The target is SH3 domain-binding glutamic acid-rich-like protein.

Target sequence: MMLVYFHLRSREHFSLIKKKQQDVVRFLEANKIEFEEVDITMSEEQRQWMYKNIPPEKKPAQGNPLPPQIFNGDRYCGDYDSFFEAKESNTVYSFLGLKPRLASKVGKS

Starting antibody Fv, with heavy (HC) and light (LC) chains each numbered sequentially: VH: QVQLVQSGAEVKKPGASVKVSCKAFGYIFSEYPMHWVRQAPGQGLEWVGWISDDGFYVRYAQKFQGRVTMTRDTSISTAYMELSRLRSDDTAVYYCARGNSDLEDGDDSWGQGTMVTVSS VL: DIQMTQSPSSVSASVGDRVTIACQASQYISDYLNWYQQRPGKAPQLLIYAADNLASGVPSRFSGSGSGTDFTLTINSLQPEDFATYYCQQVDVNSFTFGGGTKLEIK

A model of the two together, with the target as the first chain:
Amino acid sequence: MMLVYFHLRSREHFSLIKKKQQDVVRFLEANKIEFEEVDITMSEEQRQWMYKNIPPEKKPAQGNPLPPQIFNGDRYCGDYDSFFEAKESNTVYSFLGLKPRLASKVGKS
Amino acid sequence: QVQLVQSGAEVKKPGASVKVSCKAFGYIFSEYPMHWVRQAPGQGLEWVGWISDDGFYVRYAQKFQGRVTMTRDTSISTAYMELSRLRSDDTAVYYCARGNSDLEDGDDSWGQGTMVTVSS
Amino acid sequence: DIQMTQSPSSVSASVGDRVTIACQASQYISDYLNWYQQRPGKAPQLLIYAADNLASGVPSRFSGSGSGTDFTLTINSLQPEDFATYYCQQVDVNSFTFGGGTKLEIK
């Protein structure tokens, strides 16, 4: 099960972050990929788990990682920028740690 | 009416630190992020960084990473920017600005600016 | 960080003129770009957000256009109060970089 992490509180970063989170969700829904949203502003435990389970080399040089953050179970897939790059290069299933499908007719977003 | 009131001018020596405050009035402080922008005398605007509404997220411009810390205290509606290891080219007016660039309603608010002078 | 290049660095124009100021991003930024006006001795003020939306209270003689990497601010029928410096700003959660500014001087 894939976990996508969201922050829902600030107007400014909420607008920019909300759009990125929606882009991920829309893609997952369009490709019928099961996922679960985790609102890290409502669970300190889930926020700490997310931070702990992002590889150190993938963490930003400053501050906390911005949502969305994408996991497949315990394995870190990436942030929005890496998800966007995977979409551009048609490697989204590999990025998500999912088996490739015969989805050339369905996988368009 | 939204108002951001900053702390007074500072004179510092190279190597010191400065902490500028920005007190907010006329809106719900905990609902908006805060930006910091500086302007050296006769120069353009330079974005320093932002802090999220709850303070959980911060981002700093690359040239300030490792020297700047942004914090906020919701109980007194005040945001802070601290710049360390000051040098003469840090001499500038430092502004706080509420939620400036991606807001849906096209509003912004800026503090009056705080002059920080770094000289030996 | 993304670099924002503004041109020209200064322009002289007469009241009633049409003035165009350009801003170029080093990378694709969609329409995430703001324009600011700064009058001498004052804090900056938002003019345009999201490339082409007028901020509250901004006169309709100001307009913004562009997408991707190339953006323009246009002032139609220049007025004496438009004497100021203008800045573009890229808008992204990781970086809110300003352009170098354009000083508008009225002849």

All structures and binding outcomes here are computed predictions, not measurements.

What does LC Y32L, in CDR-L1, do to the starting design?

Prediction: The replacement is predicted to be roughly neutral, and the starting design remains the current lead. The tyrosine lies against target L16 and K19 and hydrogen-bonds to the lysine, whereas leucine only grazes L16. HC F56 meanwhile gains contact with target I40 and T41, which may offset the loss.

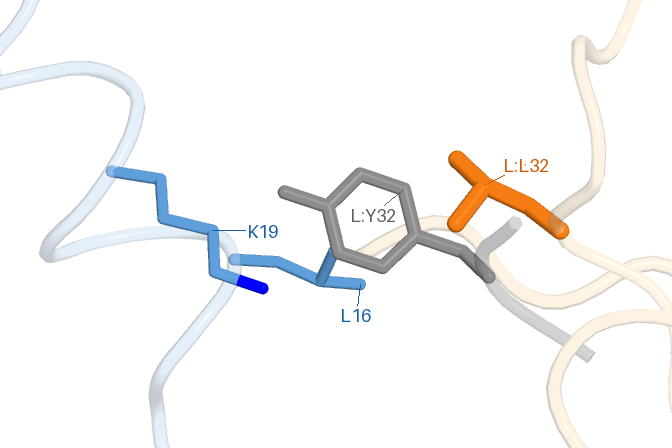
LC Y32L beside target L16 and K19, with the old side chain gray, the new one orange and target residues blue. The close-ups each come from a single predicted structure, whose polar contacts are dashed; the text counts only contacts that most of the models share.

How does the CDR-H2 mutant HC W50N compare with the current lead?

Prediction: It is predicted to bind far worse. The tryptophan rests on target L66, and with asparagine the antibody cannot be placed reliably. A small polar amide is probably a poor substitute for a broad ring covering a hydrophobic side chain.

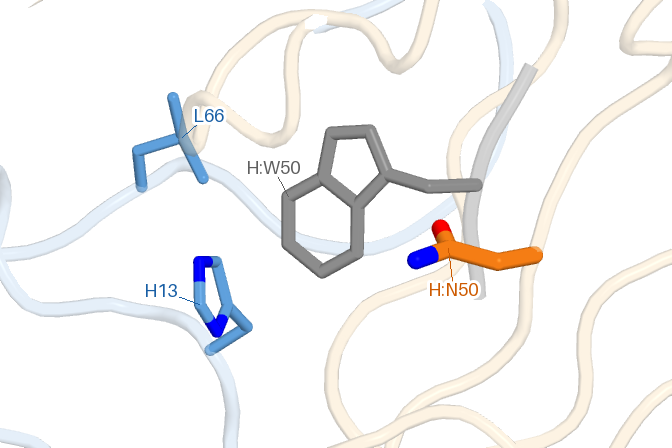
HC W50N, shown with target H13 and L66.

What follows from HC Y57Q, in the same loop?

Prediction: The modelled interaction gets weaker, so the tyrosine stays. It touches target H7 and the loop stretch N64, P65, L66 and P67. The mutant's binding geometry is uncertain, but a flexible glutamine plausibly lacks the flat face that suits proline and leucine.

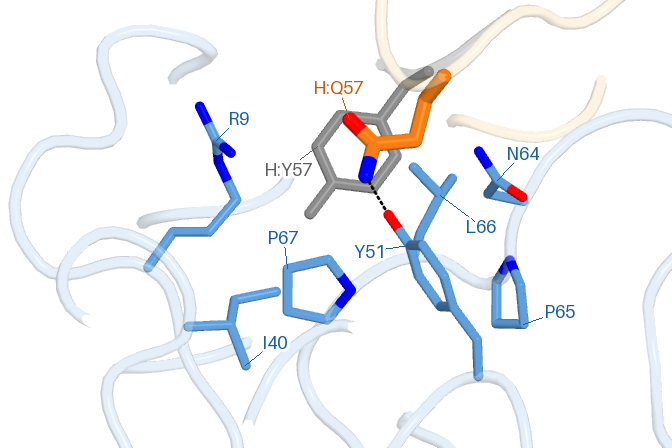
HC Y57Q among target R9, I40, Y51 and N64 to P67.

What happens with HC D107F, in CDR-H3?

Prediction: This mutant is superior by the score and becomes the current lead. Neither aspartate nor phenylalanine touches the target consistently, so direct contact does not explain the gain. The antibody does settle into a shifted position: the HC E31 backbone hydrogen-bonds to target H13, HC D53 leans on that histidine, and HC H35 meets target F14. Exchanging a charge for an aromatic ring may act indirectly, through the shape of the loop.

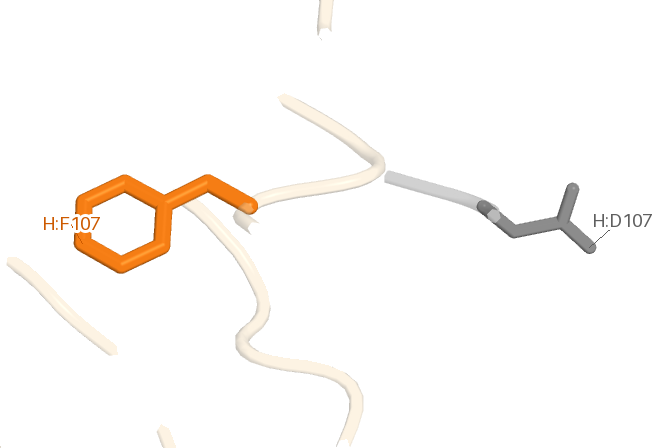
HC D107F, with the old binder overlaid on the new pose and no target residue near enough to draw.

With HC F107 in place, how does HC E104Y fare?

Prediction: It is predicted to be harmful and is not kept. In the current lead, this CDR-H3 glutamate hydrogen-bonds to target S15 and forms a salt bridge with target K19, both in a helix. Tyrosine merely brushes S15. Losing the charge pair probably outweighs a new contact between LC V93 and target F14.

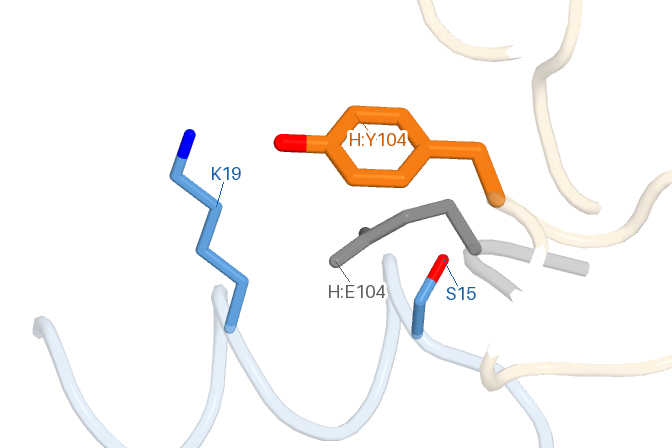
HC E104Y next to target S15 and K19.

What is the effect of HC D105M, one position along?

Prediction: The mutant is predicted to bind worse than the current lead. The aspartate nestles against target F14 and S15 and hydrogen-bonds to the backbone of S15 and L16. A carboxylate suits the exposed amide groups at the start of a helix, which may be why methionine finds no lasting contact here. Elsewhere, HC E31 loses target H13 and HC H35 loses target F14. New contacts from HC S52 to target F14, and from HC F56 to target I40 and the N64 backbone, do not appear to compensate.

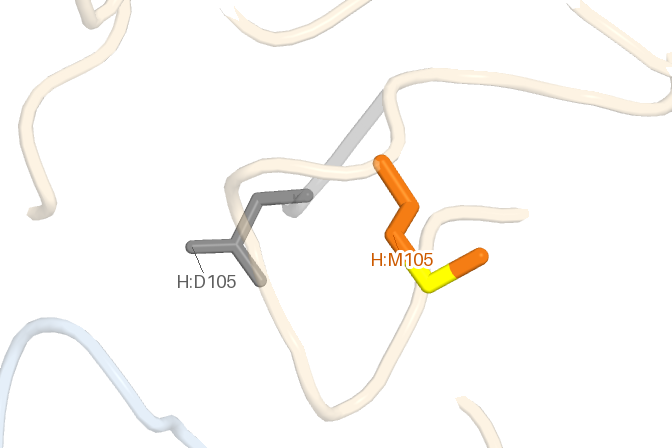
HC D105M, with the old binder superimposed on the new pose and no target residue in drawing range.

What if HC E104W is combined with LC V91Y, in CDR-L3?

Prediction: The pair is far inferior by the score. It removes the glutamate that bonds to target S15 and K19 and the valine that touches target L16, and no dependable arrangement of the complex emerges. Lost charge and crowding by two large rings are both plausible causes, but their shares cannot be separated.

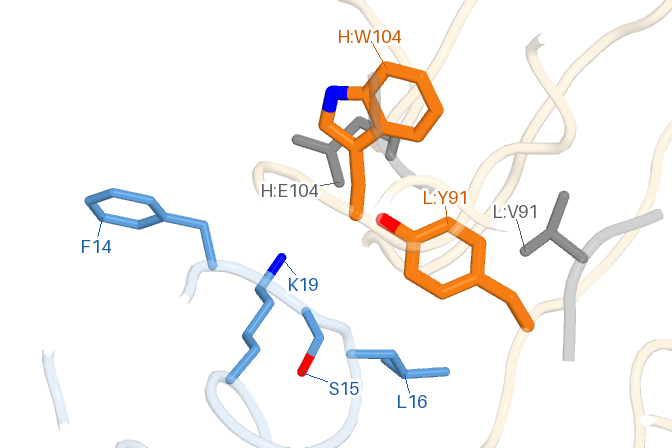
HC E104W and LC V91Y around target F14, S15, L16 and K19.

How does the current lead respond to HC S52D together with LC V91L?

Prediction: The modelled interaction gets stronger, and both replacements join HC D107F in the current lead. The CDR-H2 serine has no regular partner, whereas aspartate forms a salt bridge with target R9. The LC leucine keeps the valine's contact with target L16. HC R59 also settles against target Q62 and LC F96 against target L16, while HC H35 leaves target F14. The new charge pair is an appealing explanation, but neither replacement is tested alone.

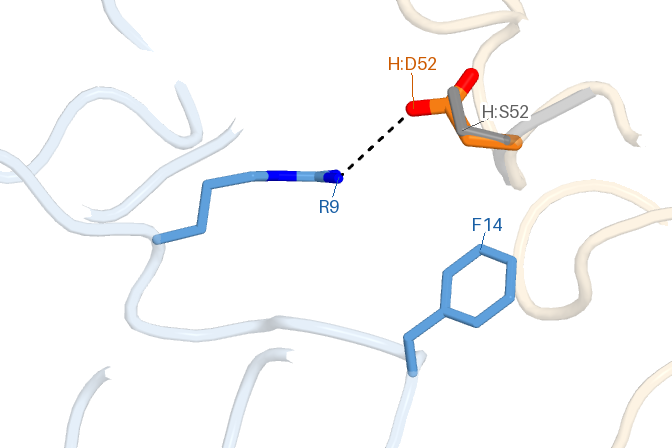
HC S52D, shown with target R9 and F14.

What comes of pairing HC P33V, in CDR-H1, with HC E104D?

Prediction: Together they are predicted to be strongly deleterious. In the current lead, the proline sits against target F14 and the glutamate reaches target S15 and K19; the mutant yields no trustworthy placement. Aspartate keeps the charge but is one carbon shorter, so it may fall short of those partners. Losing the proline could equally be responsible.

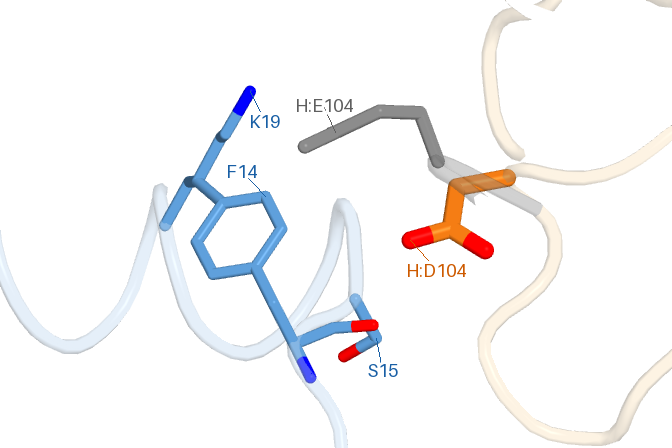
HC E104D near target F14, S15 and K19.

What does HC E104Y do now that the current lead carries HC D52 and LC L91?

Prediction: This time the mutant is predicted to bind far worse. The glutamate's hydrogen bond to target S15 and salt bridge to target K19 are given up, and the tyrosine's position is unresolved. The added charge pair at target R9 apparently does not make this one dispensable.

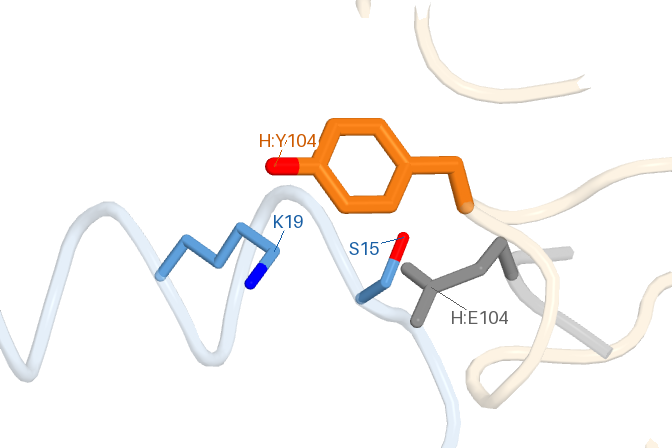
HC E104Y, drawn with target S15 and K19.

How does HC R59Y, in CDR-H2, affect the design?

Prediction: It is predicted to be very harmful. Arginine hydrogen-bonds to the backbone of target Q62 and N64 and lies along Q62 and L66, while tyrosine holds no persistent contact. HC D105 gains a hydrogen bond to target S15 and LC D92 a salt bridge to target K20, but LC F96 loses target L16. Arginine's reach and multiple hydrogen-bond donors likely fit the target loop's carbonyls in a way that a rigid phenol cannot.

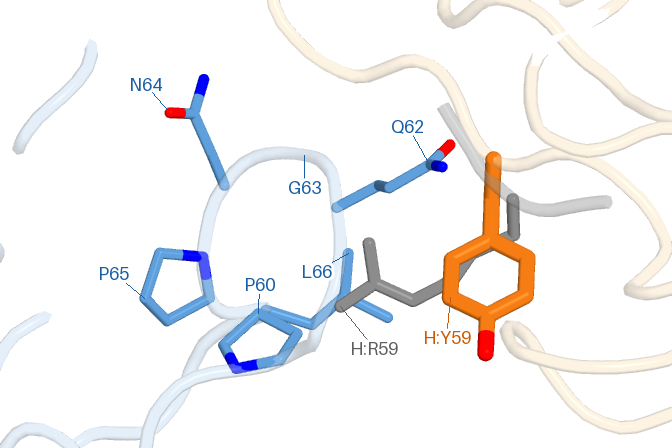
HC R59Y beside target P60 and Q62 to L66.

What is the result of HC D105Y?

Prediction: The modelled interaction becomes much weaker. The aspartate's contacts with target F14 and S15 and its bonds to the S15 and L16 backbone give way to a poorly defined complex. Like methionine, tyrosine is larger and uncharged, which suggests that this site favors a compact carboxylate.

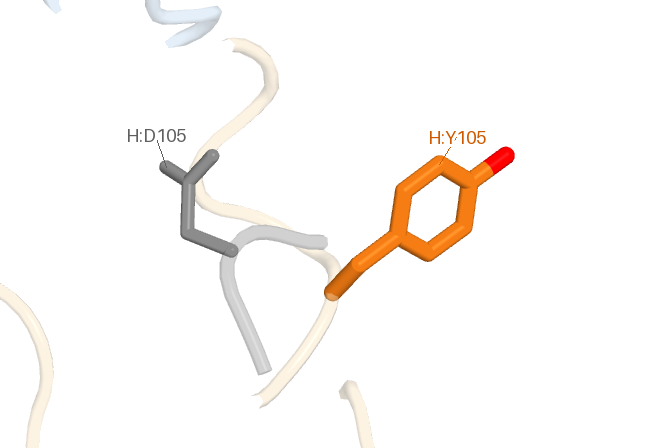
HC D105Y, with the old binder laid over the new pose and no target residue close enough to show.

Where does a mutant with HC D105M and LC D92F stand?

Prediction: By the score, it is far inferior to the current lead. The HC aspartate bonds to the backbone of target S15 and L16, whereas the LC aspartate, in CDR-L3, only skims L16. Neither new side chain can be located with confidence. HC D105M is already unfavorable alone in an earlier design, so it probably contributes; the part played by LC D92F is unknown.

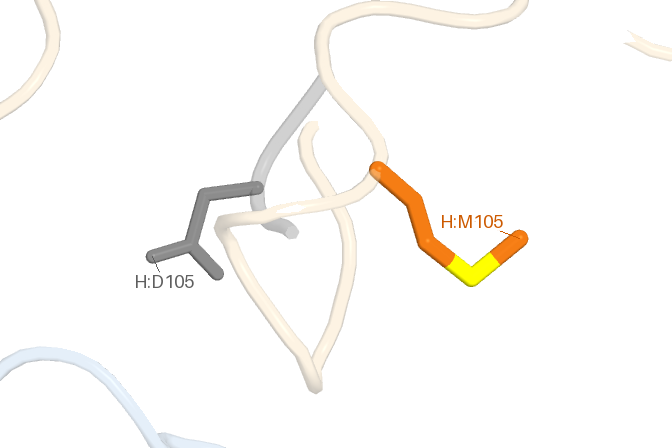
HC D105M in an overlay of the old binder on the new pose, with no target residue near enough to appear.

What about HC R59E?

Prediction: This replacement is predicted to be highly deleterious, and the bound arrangement is left in doubt. Glutamate cannot donate the hydrogen bonds that arginine gives to the backbone of target Q62 and N64, and it has less length to lay against target L66. Together with the tyrosine result, this points to a need for arginine's particular shape and donors.

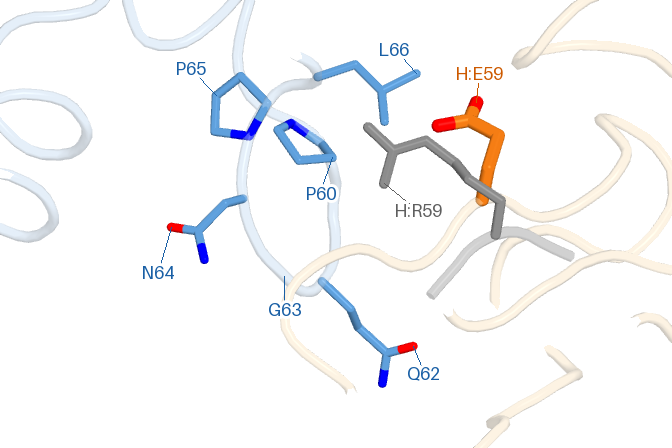
HC R59E with target P60 and the Q62 to L66 stretch.

How does HC Y32H, in CDR-H1, compare with the current lead?

Prediction: It is predicted to bind better and is carried forward into the current lead. Tyrosine has no stable contact with the target, while histidine lightly touches target H13. On the other chain, LC V93 gains contact with target F14. The smaller ring may allow a closer fit, though these modest changes do not clearly explain the gain.

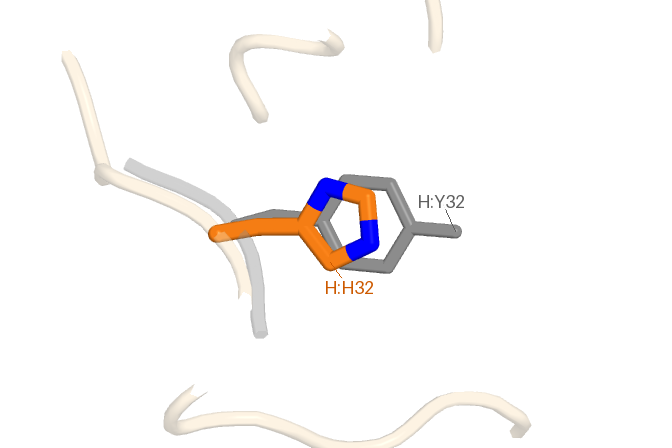
HC Y32H, with no target residue within drawing distance.

What happens when HC D105T accompanies LC V93K?

Prediction: The modelled interaction gets far weaker, with no reliable geometry for the complex. The CDR-L3 valine sits among target F14, L16, I17 and L66, a hydrophobic patch likely to disfavor a charged lysine. Threonine also removes the carboxylate that bonds to the backbone of target S15 and L16. Either replacement, or both, could account for the drop.

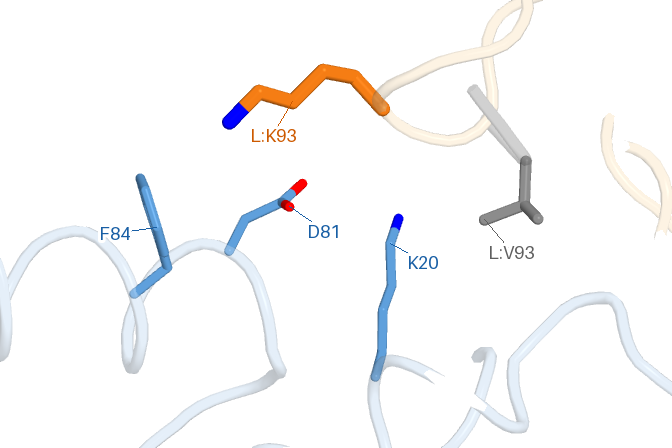
LC V93K with target K20, D81 and F84, the old binder overlaid on the new pose.

What does HC P33A do on its own?

Prediction: The mutant is inferior by the score, so proline is retained. Alanine still touches target F14, as proline does, and HC H35 regains that residue, but HC S101 loses its hydrogen bond to target K18. Proline's rigidity may help position the neighboring loops, which would also fit the result for the pair containing HC P33V.

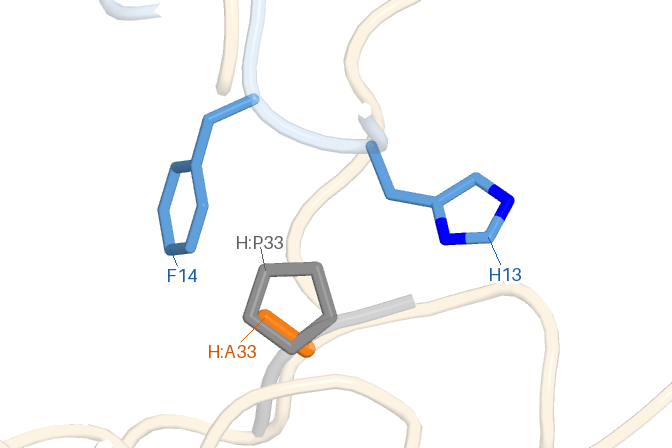
HC P33A beside target H13 and F14.

The best design overall carries HC Y32H, HC S52D, HC D107F and LC V91L. It is predicted to bind far better than the starting design, and its interface is modelled with confidence.

Final sequence: VH: QVQLVQSGAEVKKPGASVKVSCKAFGYIFSEHPMHWVRQAPGQGLEWVGWIDDDGFYVRYAQKFQGRVTMTRDTSISTAYMELSRLRSDDTAVYYCARGNSDLEDGFDSWGQGTMVTVSS VL: DIQMTQSPSSVSASVGDRVTIACQASQYISDYLNWYQQRPGKAPQLLIYAADNLASGVPSRFSGSGSGTDFTLTINSLQPEDFATYYCQQLDVNSFTFGGGTKLEIK

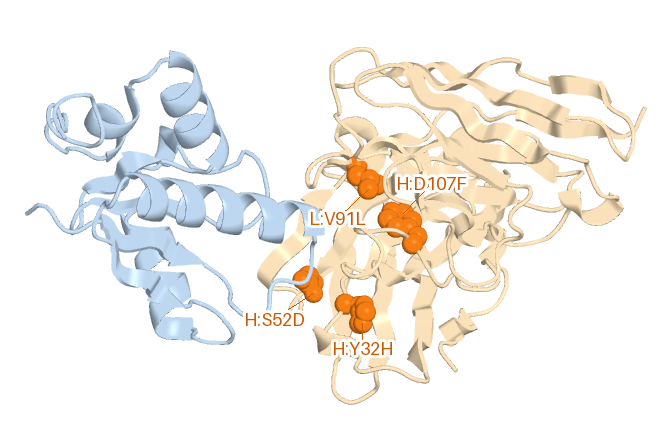
The whole final complex, with the target pale blue, the binder pale orange and side chains that differ from the start as orange spheres.

Against this target, the predictions favor acidic side chains at two sites. At the helix, HC E104 pairs with target K19 and HC D105 accepts hydrogen bonds from the backbone of target S15 and L16. At target R9, both HC D52 and HC D53 form salt bridges. The target loop around Q62 and N64 instead calls for a long hydrogen-bond donor, supplied by HC R59.

Nonpolar surfaces are best covered by rings and hydrophobic side chains: HC W50 on target F14 and L66, HC Y57 on target L66 and P67, HC P33 on target F14, and LC V93 and F96 around target F14 and L16. The predictions also favor phenylalanine at HC 107 and histidine at HC 32, despite little or no direct contact. They argue against large uncharged residues at HC 104 or 105, polar amides in place of the rings at HC 50 or 57, and giving up HC R59 or P33. A charge at LC 93 and a bulky ring at LC 91 are also suspect, although each is seen only alongside another replacement.